Side-chain replacements in a nanobody against a Psychrobacter thioredoxin family protein

The target is a thioredoxin family protein from Psychrobacter: MYENNNISTLRAHMIEEKPELGSPENITKWWLLGTSGCHLCDIAEQLITQLQVVQRVTYESVDIADFSEPLMMAFATTIPVILTPTKRLDYPFSILDLQRLL

The starting nanobody, numbered sequentially rather than by an antibody scheme, is: QVQLVESGGGVVQPGRSLRLSCAASGFTSGISIMGWYRQAPGKQRELVARITVGSGSTNYADSVKGRFTISRDNSKNTMYLQMNSLKPEDTAVYYCAALVNRPDELAEWHWGQGTQVTVSS

Predicted structure:
Amino acid sequence: MYENNNISTLRAHMIEEKPELGSPENITKWWLLGTSGCHLCDIAEQLITQLQVVQRVTYESVDIADFSEPLMMAFATTIPVILTPTKRLDYPFSILDLQRLL
Amino acid sequence: QVQLVESGGGVVQPGRSLRLSCAASGFTSGISIMGWYRQAPGKQRELVARITVGSGSTNYADSVKGRFTISRDNSKNTMYLQMNSLKPEDTAVYYCAALVNRPDELAEWHWGQGTQVTVSS
Repeated sequence: MYENNNISTLRAHMIEEKPELGSPENITKWWLLGTSGCHLCDIAEQLITQLQVVQRVTYESVDIADFSEPLMMAFATTIPVILTPTKRLDYPFSILDLQRLL
Repeated sequence: QVQLVESGGGVVQPGRSLRLSCAASGFTSGISIMGWYRQAPGKQRELVARITVGSGSTNYADSVKGRFTISRDNSKNTMYLQMNSLKPEDTAVYYCAALVNRPDELAEWHWGQGTQVTVSS
């Protein structure tokens, strides 16, 4: 199982596997880690959408099933996870928790 | 209770084929990912192939690319691993695994009992 204790190192490993995450347009976004069929991931996306009504935040949905086995297994039982450039937030989280990421 | 039941293992000669099946039952929420893992004596369990249920996207270990094919049937209750051009190094216990969603809880891996595949002359 792959595990990373430092956000910048973790994001670098993810960019190695999905280079588009390192683009100027994606590198500053929140990354919502999930996969299709994940009910809690749908709830997380709804919470972000609610926050977007009142805050300027952008995110990119990242499907962990697209990663290599070690990286996929690092998140499989913890998604939904939000990674900002500097912070990690694992479910459960509220809109207030999301606001604190800003 | 979620159950995953493997079948189709056996003893075969190098170069031959086997088809493994995994029947999934007992889940009330969906399954996000299904896969085949294997463990040879003295080695760690390793990914062989996995399939994302929603997208149909597949992922294979390098050692089996071009020889093995993972698939699901139209009922979506059974997953298969077609194993062609078998080699002695493919000898292992093969496990079915599924990432099962739960309505108000984090997803959880479930594993089958394993089926033995032995490739020897």

Every structure and outcome here comes from computational prediction, with no laboratory measurement behind it.

If we introduce R50D into the binder's CDR2, should we expect an improvement? No, expect a large decline. R50 forms a salt bridge with target E69, hydrogen-bonds to the target backbone at A65 and F67, and rests against target M72. With aspartate, the binder cannot be placed reliably. A short, negative side chain probably fails to reach that backbone and repels E69. The starting design remains the parent sequence.

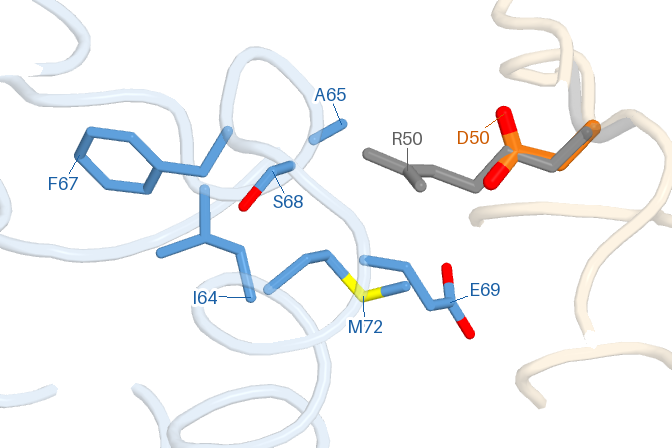
R50D is overlaid on the parent's pose near target A65, F67, E69 and M72, with the old side chain gray, the new one orange and target residues blue. In every panel, a dashed line is a polar contact in that particular model; only those that persist from model to model count as bonds in the text.

What is the predicted binding outcome of G54R+D104G+L106Y? A large reduction, so the parent sequence stays. In CDR3, L106 lies against target T78 and D104 grazes target L40, while G54 in CDR2 just reaches target S36. The variant has no dependable binding geometry. Two bulkier side chains and a more flexible loop could each matter, and this trial cannot separate them.

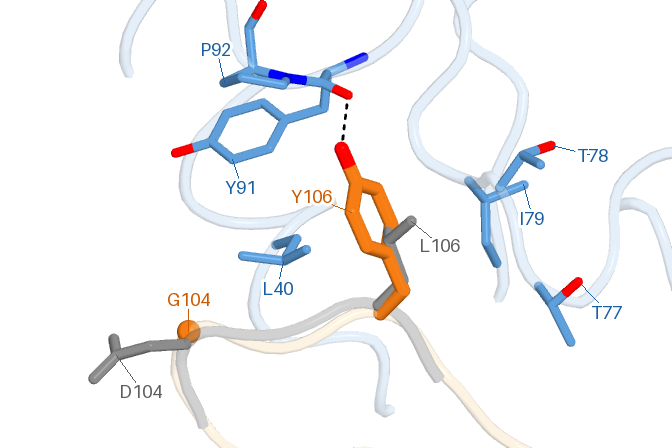
L106Y and D104G are shown with target residues including L40, T77, T78 and I79.

Would D104G alone disrupt binding to the target? Yes, predicted binding is badly disrupted, and the replacement is dropped. The aspartate makes only a marginal contact with target L40, which does not explain why the variant lacks a convincing fit. Glycine may loosen CDR3 by giving its backbone more freedom.

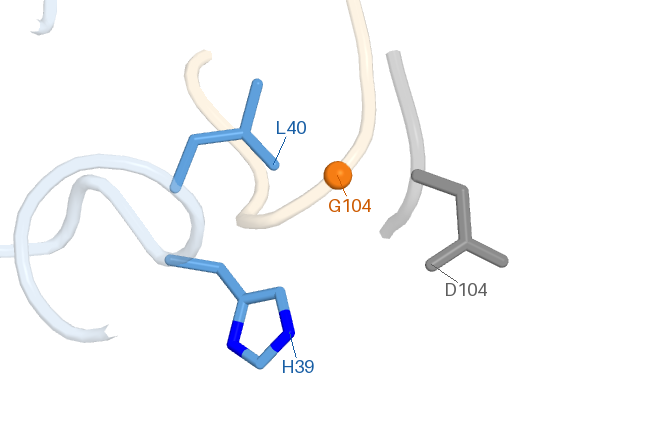
D104G is overlaid on the parent's pose beside target H39 and L40.

What is G30I+T52N+D104G likely to do to binding? Likely enhance it greatly, and this variant becomes the parent sequence. In CDR1, G30 has no lasting contact, whereas I30 lies against target G37 and H39. In CDR2, N52 keeps threonine's contact with target A65 and adds hydrogen bonds to target D63 and D66, whose carboxylates suit an amide donor. Position 104 still only grazes target L40.

Elsewhere, binder Y37 gains contact with target M73, and binder N101 trades a backbone hydrogen bond with target G37 for close contact with G37 and C38. No single replacement can take the credit from this trial, but D104G, harmful alone, can evidently be part of a favorable combination.

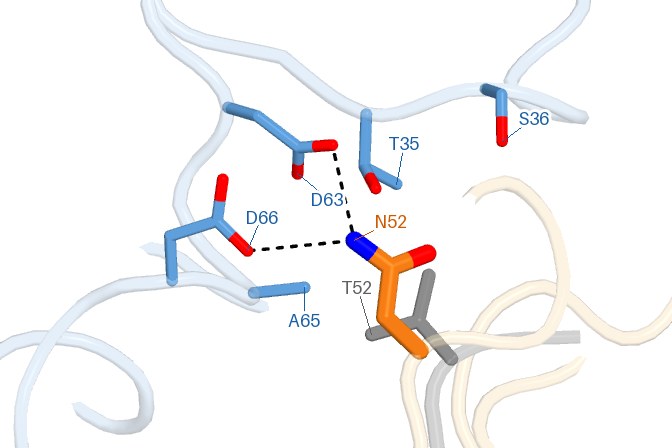
T52N is shown with target T35, S36, D63, A65 and D66.

Should we expect the binder to improve with S57M+N59S+N101Y? No, expect a steep decline, leaving the parent sequence in place. M57 makes fuller contact with target D66, and Y101 reaches target I79 as well as G37 and C38. However, S59 gives up faint contacts with target A65 and F67, binder Y37 loses target M73, and binder P103 loses target H39. The larger side chains may gain their contacts by displacing other parts of the interface.

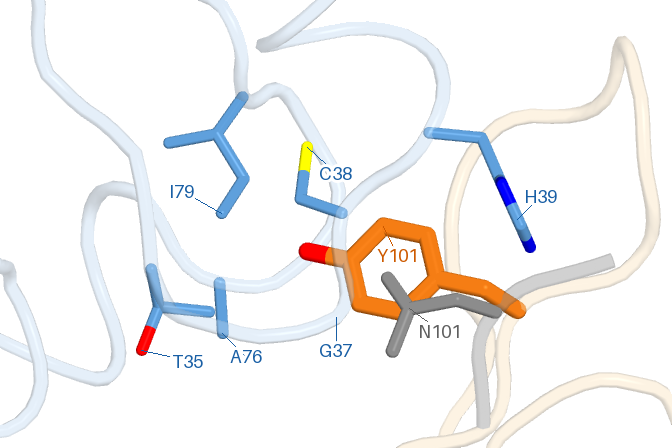
N101Y is shown with target residues including G37, C38, H39 and I79.

What binding outcome is predicted for R50Y+G104N+L106I? A large reduction, and none of the three is kept. Y50 still meets target M72 and hydrogen-bonds to the target backbone, now at F67 and E69, but the salt bridge is gone. I106 keeps target L40 while exchanging T78 for T77, and N104 only brushes target L40 and I43. Losing the positive charge is a plausible cause, though it is not isolated here.

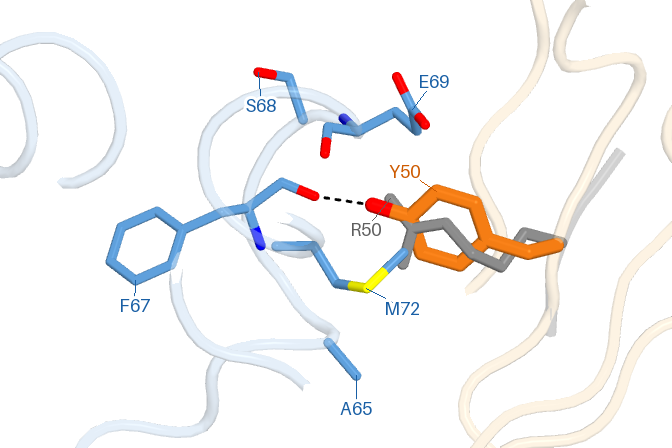
R50Y is shown with target A65, F67, S68, E69 and M72.

Would N52T disrupt binding? Yes, modelled binding falls sharply, so N52 stays. Restoring threonine removes the hydrogen bonds to target D63 and D66 and leaves only a slight touch on A65. Binder I30 also loses target G37 and H39, and binder I33 loses target A65. This reversal isolates the value of asparagine in this parent sequence, and suggests that its hydrogen bonds help seat CDR1 too.

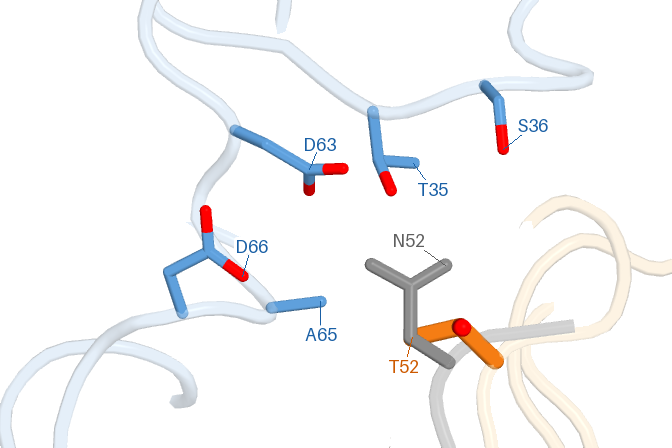
N52T is shown with target T35, S36, D63, A65 and D66.

What is L99Y likely to do to binding? Likely diminish it greatly, so leucine is retained. In CDR3, L99 rests against target A76. Tyrosine keeps that contact, adds target T35 and I79, and hydrogen-bonds to the A76 backbone. Meanwhile, binder I30 loses target G37 and H39, and binder I33 loses target M72. The ring seems to make its local gains at the expense of CDR1.

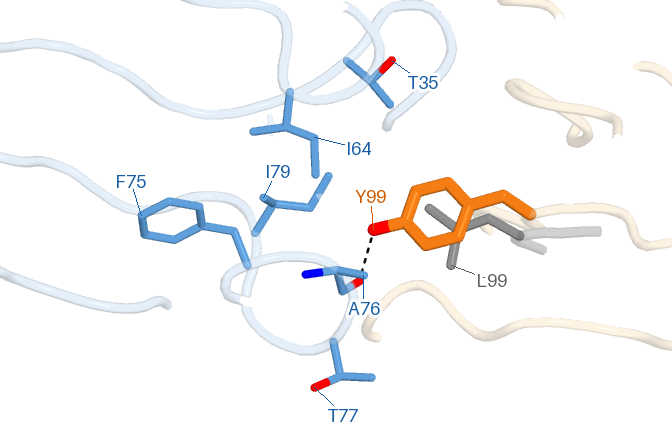
L99Y is shown with target residues including T35, A76 and I79.

If we introduce G54A, should we expect the binder to improve? No, expect no meaningful change. Alanine, like glycine, only skims target S36, and binder I30 loses its contact with target H39 at no evident cost. This edge of CDR2 appears to have room for a methyl group but little to offer it. The parent sequence keeps glycine.

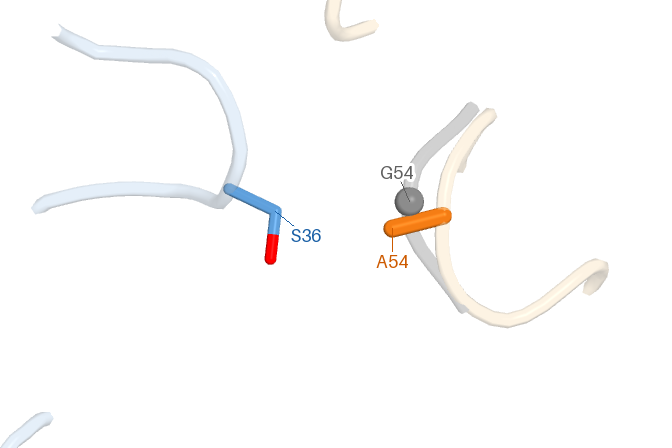
G54A is shown beside target S36.

What is the computed binding outcome of S32H? A reduction, so serine stays. S32 in CDR1 lightly touches target T35 and S36, while histidine presses against target T35, G37 and C38 and hydrogen-bonds to the S36 backbone. In exchange, binder N52 loses its hydrogen bond to target D66, binder Y37 loses target M73, and binder N101 loses target G37. Those established contacts are apparently worth more than the new ones.

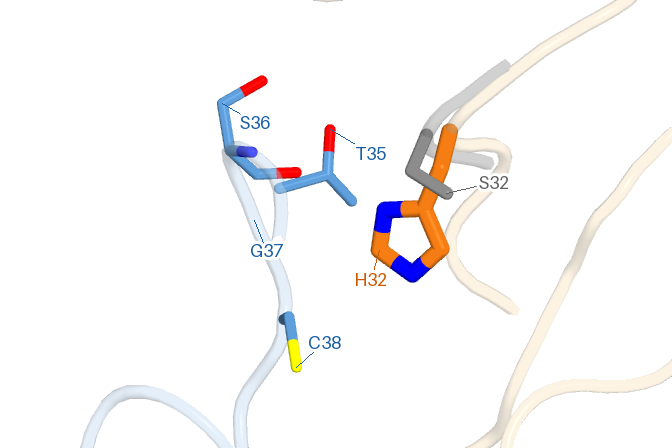
S32H is shown with target T35, S36, G37 and C38.

Would R50Y+G54K+L99R disrupt binding to the target? Yes, severe disruption is predicted, and the parent sequence stands. No trustworthy complex emerges, so only the old contacts offer clues. The replacements remove the salt bridge to target E69 and put long, charged side chains where the binder meets target S36 and A76. Arginine seems a poor partner for that alanine's methyl group, but the blame cannot be apportioned.

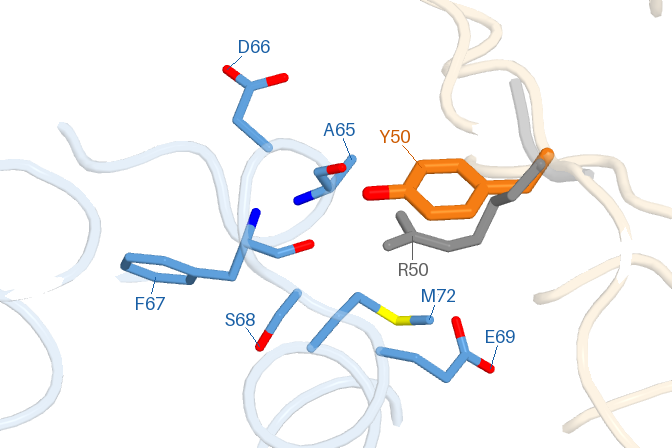
R50Y is overlaid on the parent's pose near target A65, F67, E69 and M72.

What is I33P likely to do to binding? Likely diminish it, and it is not carried forward. I33 in CDR1 spans target A65 and M72, whereas proline reaches only A65. Binder I31 now meets target G37 and C38, and binder S32 meets target T35, while binder I30 loses target G37 and H39 and binder Y37 loses target M73. Proline's constrained backbone probably reshapes the loop, presenting different residues to the target.

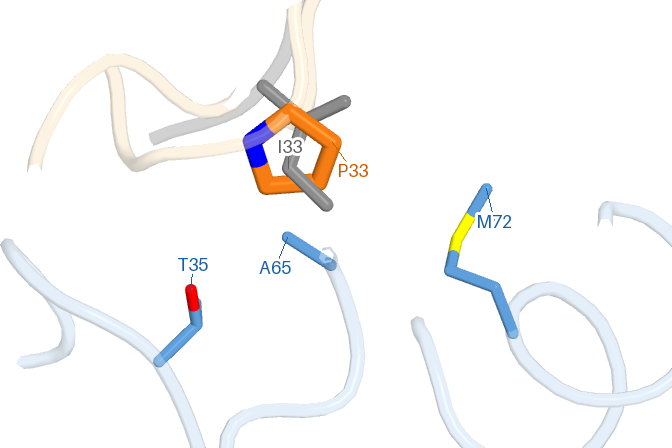
I33P is shown with target T35, A65 and M72.

Should we expect I33M to improve the binder? No, expect a large decline, so I33 remains. Methionine is also hydrophobic, yet the variant finds no reliable position on the target. The space beside target A65 and M72 may favor isoleucine's compact, branched shape over a longer, flexible chain.

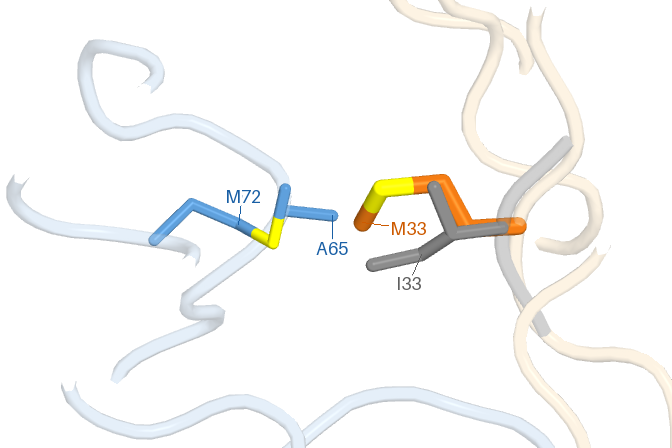
I33M is overlaid on the parent's pose beside target A65 and M72.

What binding outcome should we expect from S32N+L99G+E105D? A large reduction, with no well-defined complex, and the variant is set aside. Binder S32 only grazes target T35 and S36, as binder E105 does target L40. Glycine at 99 removes the side chain that covers target A76 and may loosen CDR3, making it a reasonable suspect, though it is not tested alone.

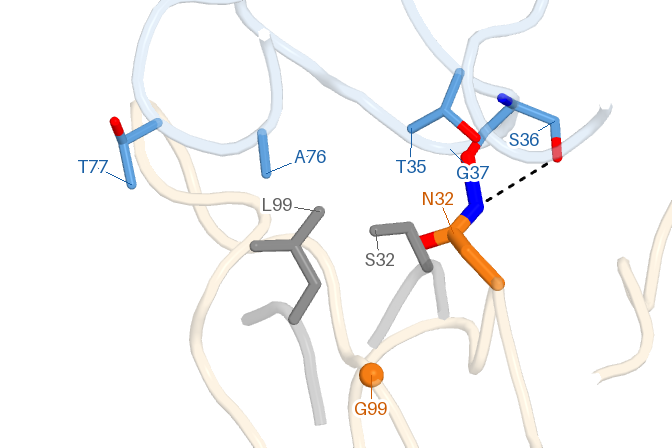
S32N and L99G are shown with target T35, S36, G37, A76 and T77.

Would N101H disrupt binding to the target? No, it enhances predicted binding and joins the parent sequence. Histidine in CDR3 lies against target G37 and C38 just as asparagine does, so the contacts alone do not explain the gain. Its small, flat ring may fit this loop more closely. The larger tyrosine appears in an unfavorable variant above, but with other replacements, so a size limit is only a possibility.

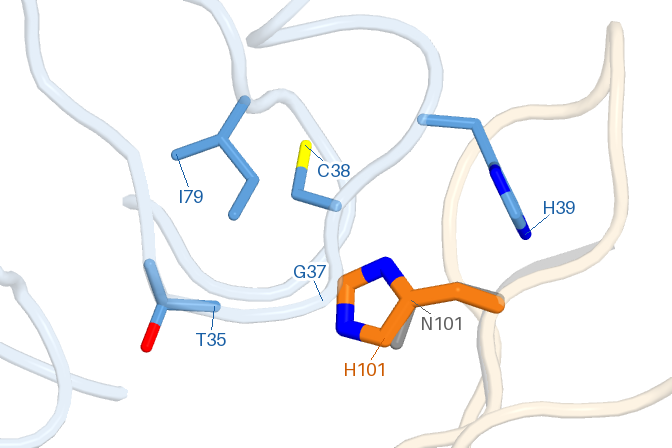
N101H is shown with target T35, G37, C38, H39 and I79.

What is R50A+N52P+G54E likely to do to binding? Likely diminish it greatly, so the parent sequence is unchanged. The binder's placement becomes uncertain. Alanine cannot supply arginine's salt bridge to target E69 or its bonds to the target backbone, and proline cannot donate hydrogen bonds to target D63 and D66. Glutamate, at the position beside target S36, may compound matters by bringing negative charge toward an acidic surface.

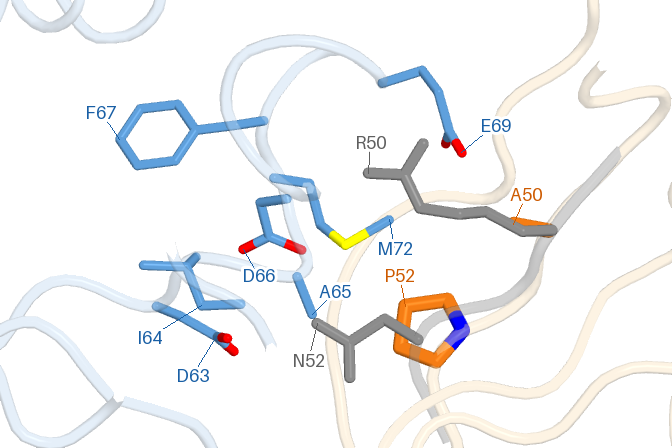
R50A and N52P are overlaid on the parent's pose near target D63, A65, D66, F67 and E69.

If we introduce I33L+R50S+N52Q, should we expect an improvement? No, expect a steep decline, and all three are discarded. The variant has no credible docked arrangement. Leucine changes the branching beside target A65 and M72, glutamine lengthens the side chain facing target D63 and D66, and serine removes the charge paired with target E69. Even the two conservative replacements could spoil the fit, but their effects cannot be separated from the loss of arginine.

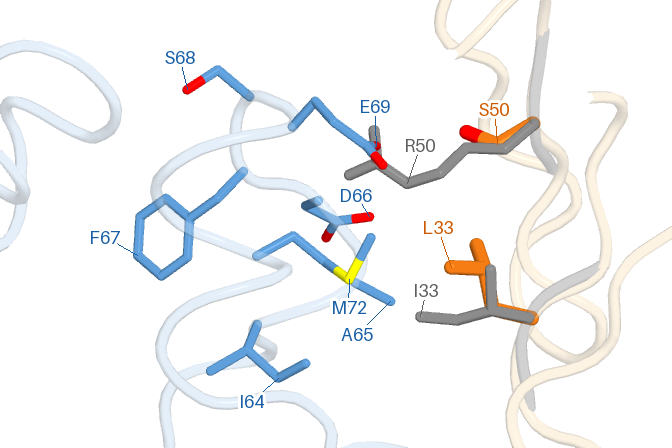
R50S and I33L are overlaid on the parent's pose near target A65, F67, E69 and M72.

What is the predicted binding outcome of S32A+I33P+R50K? A large reduction, so the parent sequence is retained. K50 preserves the hydrogen bonds to the target backbone at A65 and F67 and the contact with M72, but despite its charge it forms no salt bridge with target E69. P33 again lacks the contact with target M72, and binder Y37 loses target M73, while A32 brushes target T35 and S36 much as serine does. Arginine's forked tip may be what engages backbone and carboxylate together, although proline is unfavorable by itself and probably shares the cost.

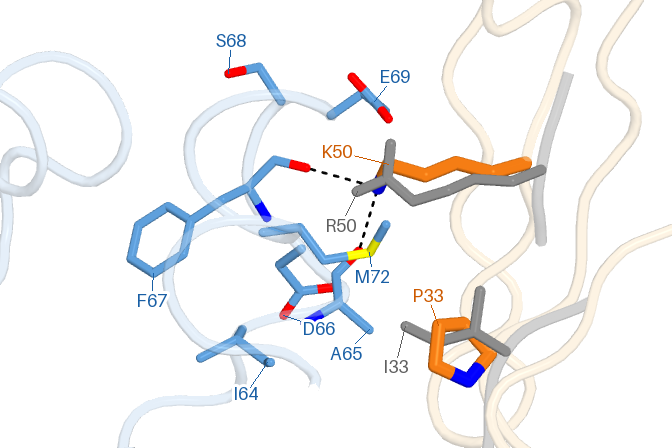
R50K and I33P are shown with target residues including A65, F67, E69 and M72.

The best design carries G30I+T52N+N101H+D104G. It is predicted to bind far better than the starting nanobody, and its interface is modelled with confidence.

Its sequence is: QVQLVESGGGVVQPGRSLRLSCAASGFTSIISIMGWYRQAPGKQRELVARINVGSGSTNYADSVKGRFTISRDNSKNTMYLQMNSLKPEDTAVYYCAALVHRPGELAEWHWGQGTQVTVSS

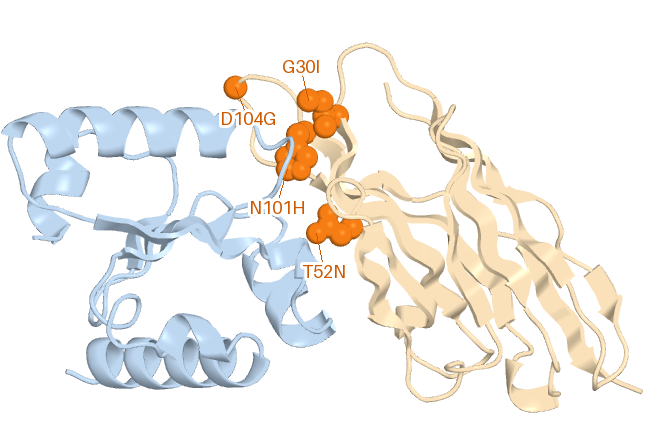
The whole final complex is shown with the target pale blue, the binder pale orange and the side chains that differ from the start as orange spheres.

Against this target, the predictions favor a CDR2 that complements the acidic stretch from D63 to E69. That means arginine at binder position 50, for target E69 and the nearby backbone, and asparagine at 52, for target D63 and D66. Around them, the favored design uses branched hydrophobic side chains, with I33 against target A65 and M72 and L99 against target A76. Binder Y37, L47 and W109, never varied here, complete the contact with target E69, M72, M73 and A76.

At the target's G37 and C38, the predictions prefer histidine to asparagine at binder position 101. Binder I30 also meets target G37, P103 meets target H39, and L106 meets target L40 and T78, though their separate contributions are unknown. Glycine at 104 is supported only in combination. The predictions disfavor giving up R50 or N52, putting proline or methionine at 33, and adding rings at 32 or 99, where new contacts come with the loss of established ones.